Biochemist: This site on a universal stress protein from Flavobacteriaceae mixes greasy side chains with charges of both signs. How does a 68-residue minibinder cover the first while accommodating the second?

The target is: MKNILVAIGQTKDAEKLIAQAVKFASYSNGKIWIIHVATPDPDSLIGRESGPQFIYDQRAENRKKEAAFIQNLAQAITQNHNIEAESILVQGAVSKVIREKVDKFNIDLVIAGHRRKDFLYNLFTANNKKDLVDELNVPLLAVPLH

The starting binder is: DEIFILYDGFYKDKKYRELIKEYIDAVENGAESEKIYNVLQKLKRFFKSEGNEDAIEIAEFLMSELSQ

A model of the two together, with the target as the first chain:
């Protein structure tokens, strides 16, 4: 097992998720891919593509900061642990983007966080069919976040 | 701070669901590391019977973390 995808939704969760990814990559001689799927802008009431120009300019600057942040995380992994790491910033629906990158980069394991105990309940009730686990043809390590 | 193994190919399997529920219950109830290790061994045996090398390696990793 050599290609590990770490999905990070919020910057505050990065340390915990990366620590877990580093432990497994050290165990497996793996490579780490850090992915951040950009979330909707807080002003999404007016739509992402149709907002005022000042909101559009702020969105572009925020995207640059997000890209730099995950690039720095990947650099820190290599510098601190001698593990090959790369960063990916994309927009879109989280589960769709992750499945596409799993296929594109031959990912063997996905590491992602969760905050709700009912996440597992929904997996076992048979009524919720579209989530990150559905159609993900590789194992997922779900790390609890607080 | 518990980590769960989720895998689309298995989550509908009755044996897998029973084992992962046992794992989750042990972790959430604060069971001793030995009990959690034993459930991970059962999961590893299940993954072995299915021939899934990636899932076996993940189960072994989680077991090694408990031994430290």

Structural biologist: We can compare replacements in the binder against the incumbent, the best design so far. All structures and binding effects here are computed, so they are plausible guesses rather than measurements.

Biochemist: Binder Asp1 forms a salt bridge with target Lys16, while Glu60 grazes target Tyr27. Will the target be bound less tightly after Asp1Ser and Glu60Gly?

Structural biologist: No, about equally tightly, by prediction. Ser1 has no stable partner and Gly60 still brushes Tyr27, so the terminal bridge looks dispensable.

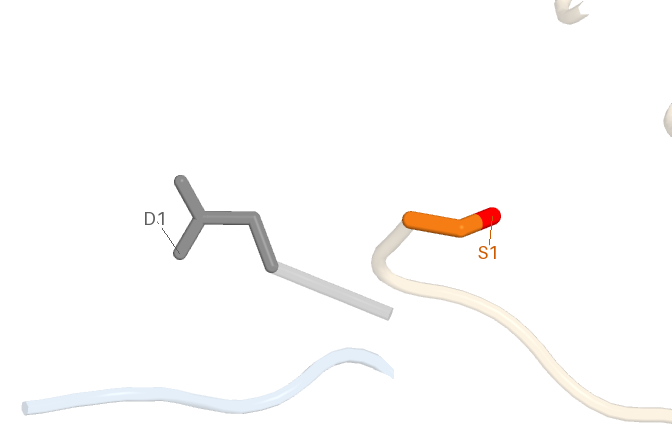
Asp1Ser, with the old binder overlaid on the new pose, the old side chain gray and the new orange; target residues, blue in close-ups, are too distant to appear. Each close-up shows one of several predicted models, with close polar atoms joined by dashes; the text goes by what most predictions agree on, which may be fewer bonds.

Biochemist: Asp54, in the binder's third helix, sits near the like charge of target Asp108. What would you anticipate from Asp54Lys?

Structural biologist: A predicted improvement, making this the incumbent. Lys54 pairs with Asp108 and lies against target Met1 and Pro139, although binder Ile3 and Phe4 lose some packing. Relieving the repulsion probably helps.

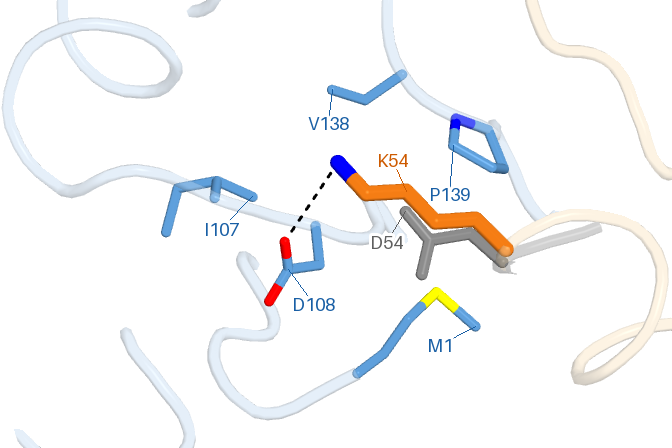
Asp54Lys beside target Met1, Asp108 and Pro139.

Biochemist: I only have budget for better binders. Glu57 touches target Met1 and Phe24 and hydrogen-bonds to the Met1 backbone. Does Glu57Ile qualify?

Structural biologist: It doesn't; predicted binding is flat. Ile57 retains only the Met1 packing, suggesting the hydrogen bond isn't essential.

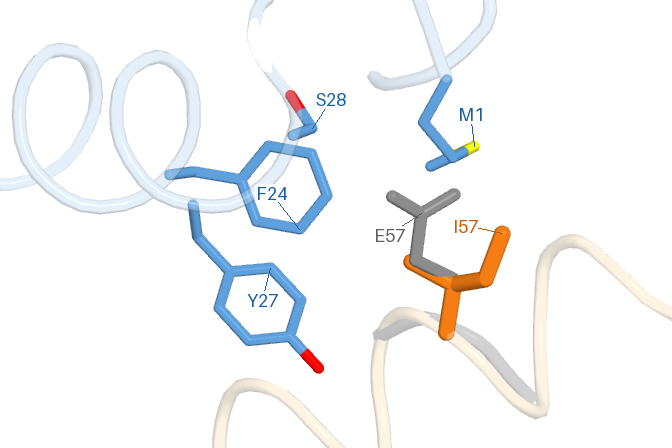
Glu57Ile with target Met1, Phe24 and Tyr27.

Biochemist: Ile58 nestles among target Met1, Phe24, Leu109 and Pro139. Does Ile58Gln loosen binding?

Structural biologist: Yes, greatly, in the prediction. No reliable pose emerges, so I can't describe new contacts. Presumably a polar amide is costly to bury among those hydrophobic groups.

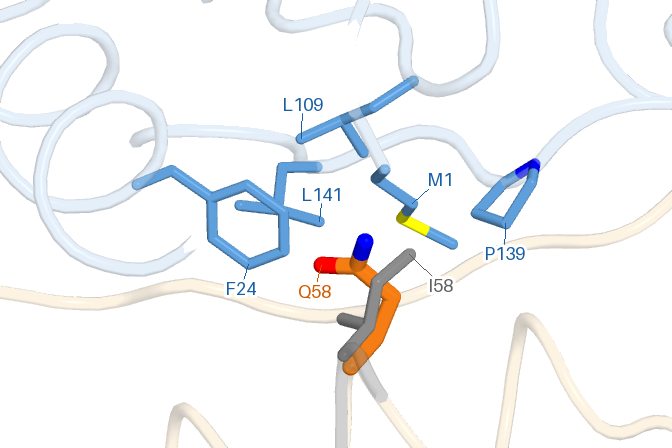
Ile58Gln amid target Phe24, Leu109 and Pro139.

Biochemist: Lys54 has its salt bridge to target Asp108, plus the Met1 and Pro139 contacts. What do you expect of Lys54Asn?

Structural biologist: Essentially no computed change, so lysine stays. Asn54 hydrogen-bonds to target Lys2 and Asp108 and still meets Pro139. Since a neutral residue does about as well, the earlier gain likely owes more to removing the acid than to adding a positive charge.

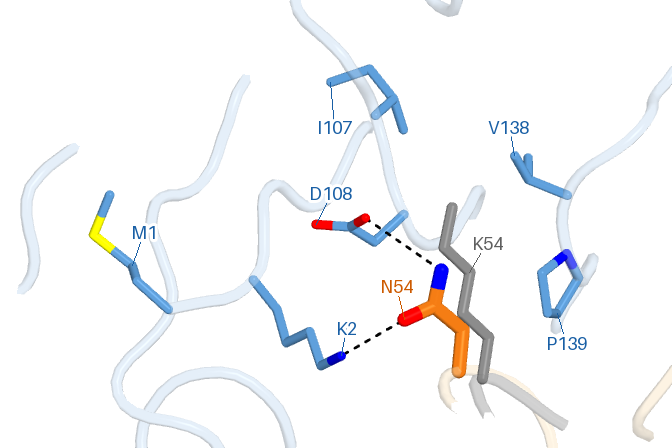
Lys54Asn near target Lys2, Asp108 and Pro139.

Biochemist: Back to Ile58, against target Met1, Phe24, Leu109 and Pro139. Does Ile58Val earn a place in the budget?

Structural biologist: It does; predicted binding rises, and it becomes the incumbent. Val58 keeps all but Met1, and binder Leu62 now reaches target Leu141. Valine stays hydrophobic, and its smaller size may let the helix settle better.

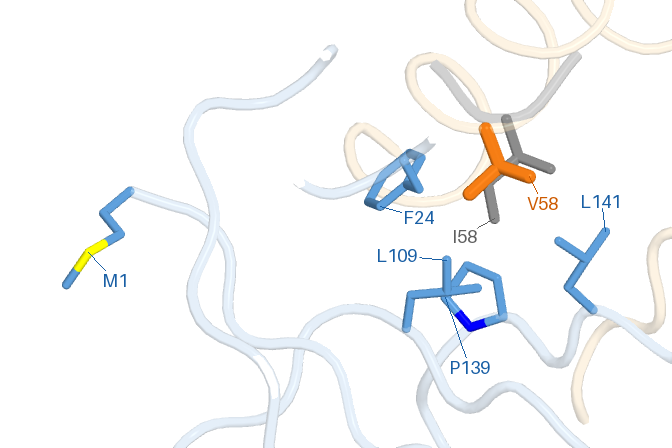
Ile58Val with target Phe24, Leu109, Pro139 and Leu141.

Biochemist: Phe10, in a binder loop, has no lasting target contact. Is the grip weaker after Phe10Asn?

Structural biologist: No, it's modelled as about the same. Asn10 finds no steady partner either, consistent with a peripheral position.

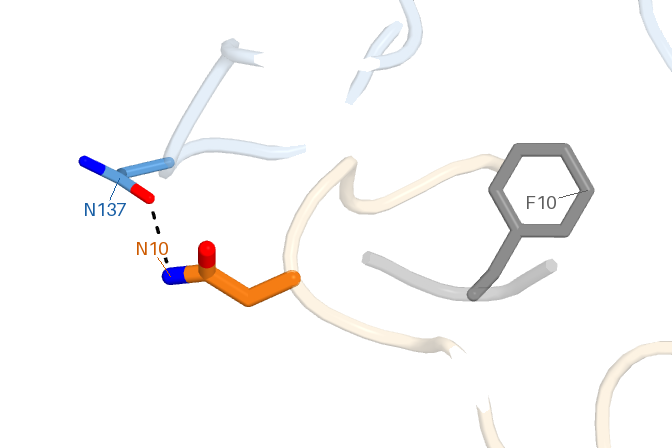
Phe10Asn near target Asn137, with the old binder overlaid on the new pose.

Biochemist: Leu6, on the binder's first strand, now only skims target Pro139 and Leu140. What should Leu6Ala do?

Structural biologist: Very little, the predictions say. Ala6 brushes Pro139, and binder Tyr11 picks up target Val133. The leucine apparently contributes little in this pose.

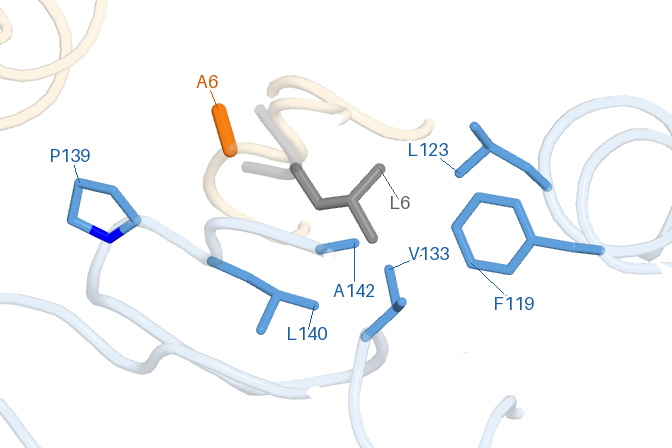
Leu6Ala with target Val133, Pro139 and Leu140.

Biochemist: In the incumbent, Glu57 touches target Phe24 and pairs with Lys2, while Phe61 rests on target Lys23, Phe24 and Tyr27. Is Glu57Arg with Phe61Leu worth paying for?

Structural biologist: No, predicted binding goes down. Arg57 touches only target Met1, and Leu61 loses Lys23. The lost salt bridge or the missing ring could be responsible; this candidate can't separate them.

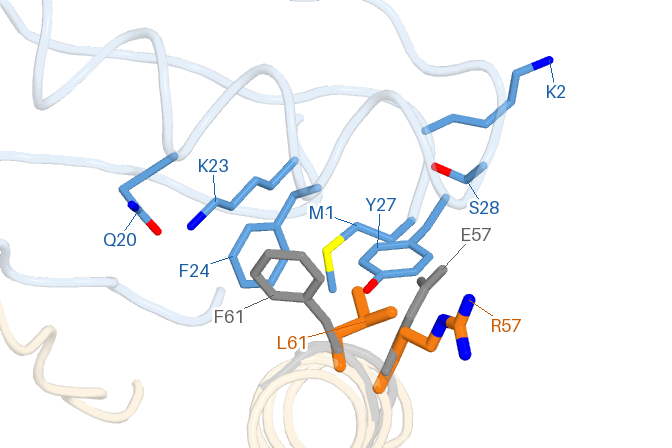
Glu57Arg and Phe61Leu with target Met1, Lys2, Lys23, Phe24 and Tyr27.

Biochemist: Glu2 lightly touches target Pro144, as Leu6 does Pro139 and Leu140. Do Glu2Ile and Leu6Gln weaken binding?

Structural biologist: No, it's predicted to hold level, though the pose shifts. Ile2 meets target Gln20 and Leu141, Gln6 has no stable contact, and binder Ile3 and Ile5 make backbone hydrogen bonds to target Ala142 and Leu140. This strand seems to have alternative, comparable placements. The incumbent stays.

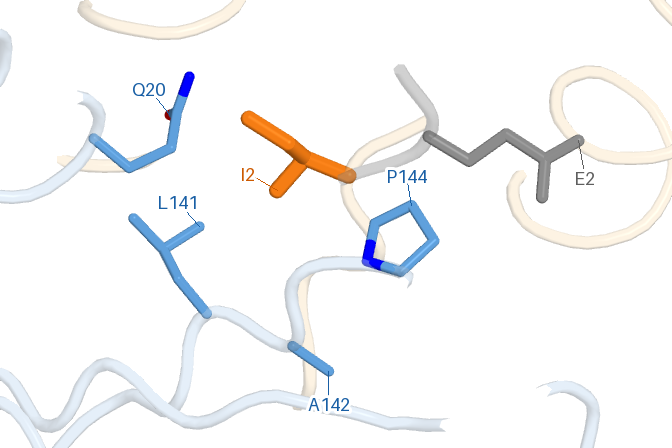
Glu2Ile with target Gln20, Leu141 and Pro144.

Biochemist: Glu60 just reaches target Tyr27. What would you anticipate from Glu60Ser?

Structural biologist: Essentially no change in predicted binding. Ser60 grazes Tyr27 as glutamate and glycine do, so side-chain identity probably matters little here.

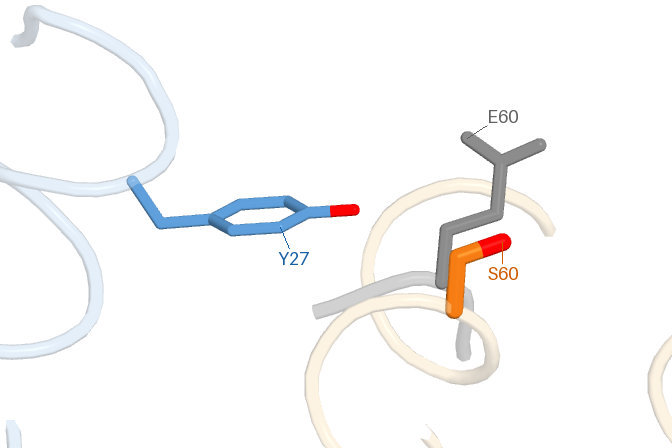
Glu60Ser beside target Tyr27.

Biochemist: Phe10 still lacks a steady partner. Does Phe10Thr qualify as an improvement?

Structural biologist: It doesn't; computed binding is flat. Thr10 does settle against target Asn137, but that contact apparently adds little.

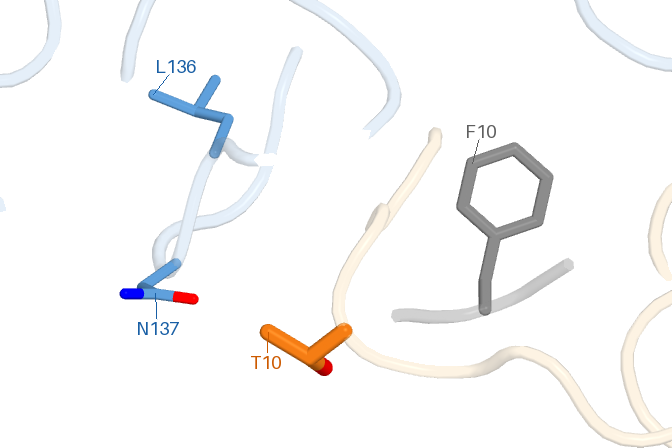
Phe10Thr near target Leu136 and Asn137, with the old binder overlaid on the new pose.

Biochemist: Phe61 covers target Lys23, Phe24 and Tyr27. Will the target be held less tightly after Phe61Lys alone?

Structural biologist: Yes, far less tightly, by prediction. Lys61 keeps Lys23 and Phe24 but loses Tyr27, and binder Glu57 comes away from Phe24. A flexible cation likely covers aromatic rings less well, and it puts a like charge near Lys23.

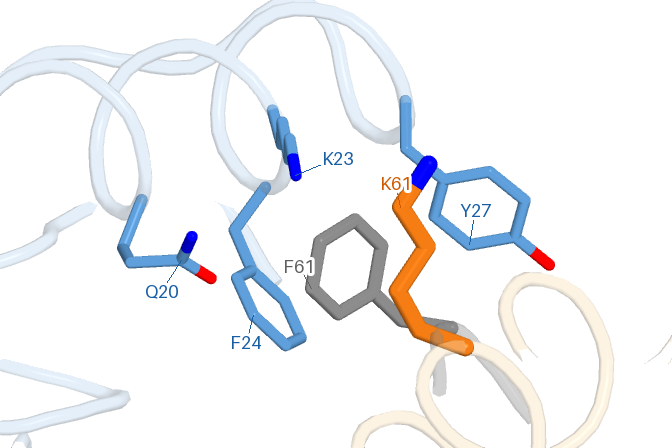
Phe61Lys with target Lys23, Phe24 and Tyr27.

Biochemist: Ile3 skims target Ala142 and Pro144; Lys54 bridges to target Asp108 and touches Pro139. What do you expect from Ile3Trp with Lys54Phe?

Structural biologist: A steep predicted decline. Trp3 remains marginal, while Phe54 spreads over target Lys2, Phe24, Asp108, Leu109 and Pro139. The salt bridge goes, and binder Glu57, Val58 and Leu62 each lose a contact. The ring may crowd its helix out of place, but Trp3 could share the blame.

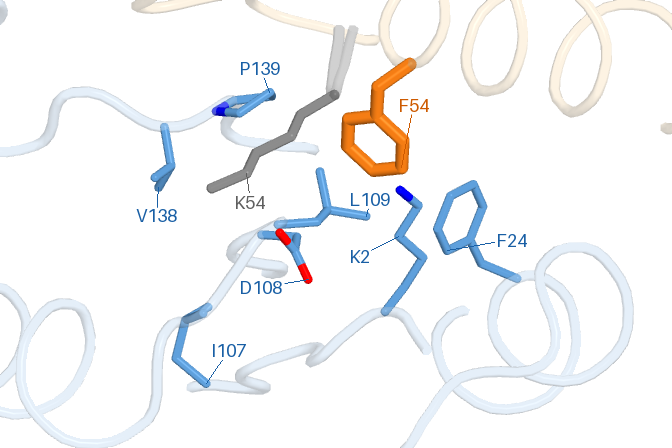
Lys54Phe among target Phe24, Asp108, Leu109 and Pro139.

Biochemist: Phe4 only brushes target Leu141 and Ala142, and Ile5 does likewise with Leu140 and Leu141. Does Phe4Pro with Ile5Tyr make the budget?

Structural biologist: It does; predicted binding goes up, giving a new incumbent. Pro4 sits against target Leu141 and Val143. Tyr5 contacts target His114 and Leu120 and makes a backbone hydrogen bond to Ala142, while binder Val58 gains Leu141. The pair plausibly seats the strand more firmly, though neither replacement can be credited alone.

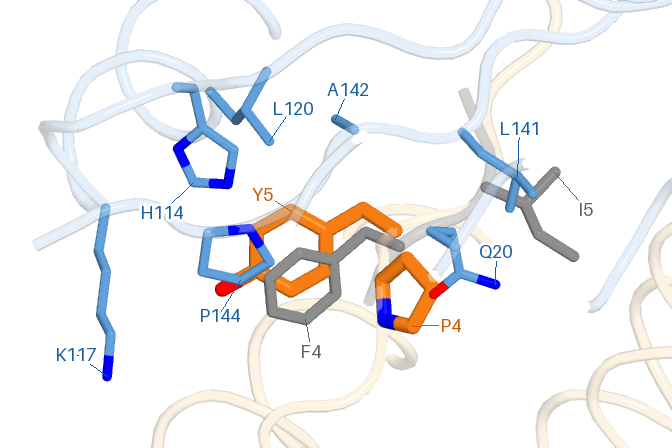
Phe4Pro and Ile5Tyr with target His114, Leu120, Leu141 and Ala142.

Biochemist: Glu2 now lies against target Pro144 and hydrogen-bonds to His146, while Ala55 grazes target Pro139. Do Glu2Asp and Ala55Val loosen binding?

Structural biologist: Yes, markedly, in the prediction. Asp2 loses Pro144 but keeps the His146 bond and pairs with target Lys16. Val55 presses on Pro139, and binder Tyr7 gains target Leu120. These contacts don't explain the drop, and either replacement could cause it.

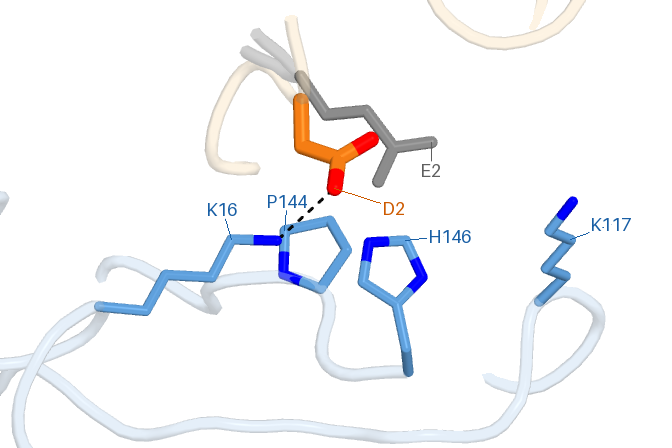
Glu2Asp with target Lys16, Pro144 and His146.

Biochemist: Which design comes out best overall?

Structural biologist: The one carrying Phe4Pro, Ile5Tyr, Asp54Lys and Ile58Val. It is predicted to bind far better than the start, with a confidently modelled interface.

Its sequence is: DEIPYLYDGFYKDKKYRELIKEYIDAVENGAESEKIYNVLQKLKRFFKSEGNEKAIEVAEFLMSELSQ

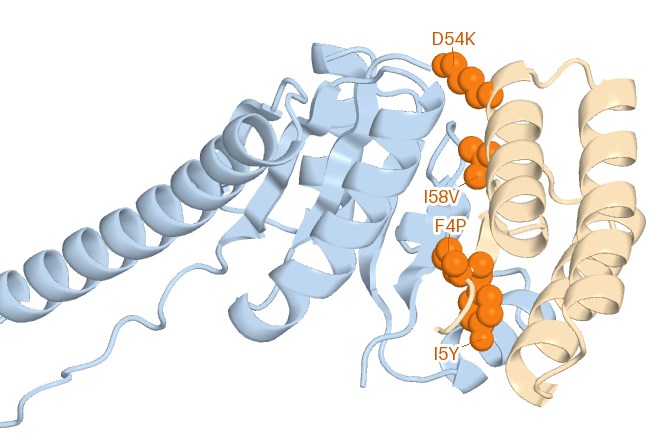
The final complex, with the target pale blue, the binder pale orange and side chains differing from the start as orange spheres.

Biochemist: So what does this target want from a binder?

Structural biologist: The predictions favor a helix covering the hydrophobic patch around target Phe24. Binder position 58 suits a compact nonpolar residue, valine over isoleucine, facing Phe24, Leu109, Pro139 and Leu141. Position 61 suits phenylalanine against target Phe24 and Tyr27. Position 54 suits lysine or asparagine beside target Asp108.

They also favor a strand paired with the target's backbone, binder Tyr5 to Ala142 and Tyr7 to Leu140, with Pro4 packed alongside. Binder Ile24 covers target Leu120 and Phe124, and salt bridges link binder Lys12 and Arg17 to target Asp134 and binder Glu65 to target Lys23, though no candidate tests those side chains.

Binder positions 1, 6, 10 and 60 look tolerant. Avoid an acid at 54, glutamine at 58 and lysine at 61, and be wary of added bulk at 54 or 55, where paired replacements are predicted to bind much worse despite making new contacts.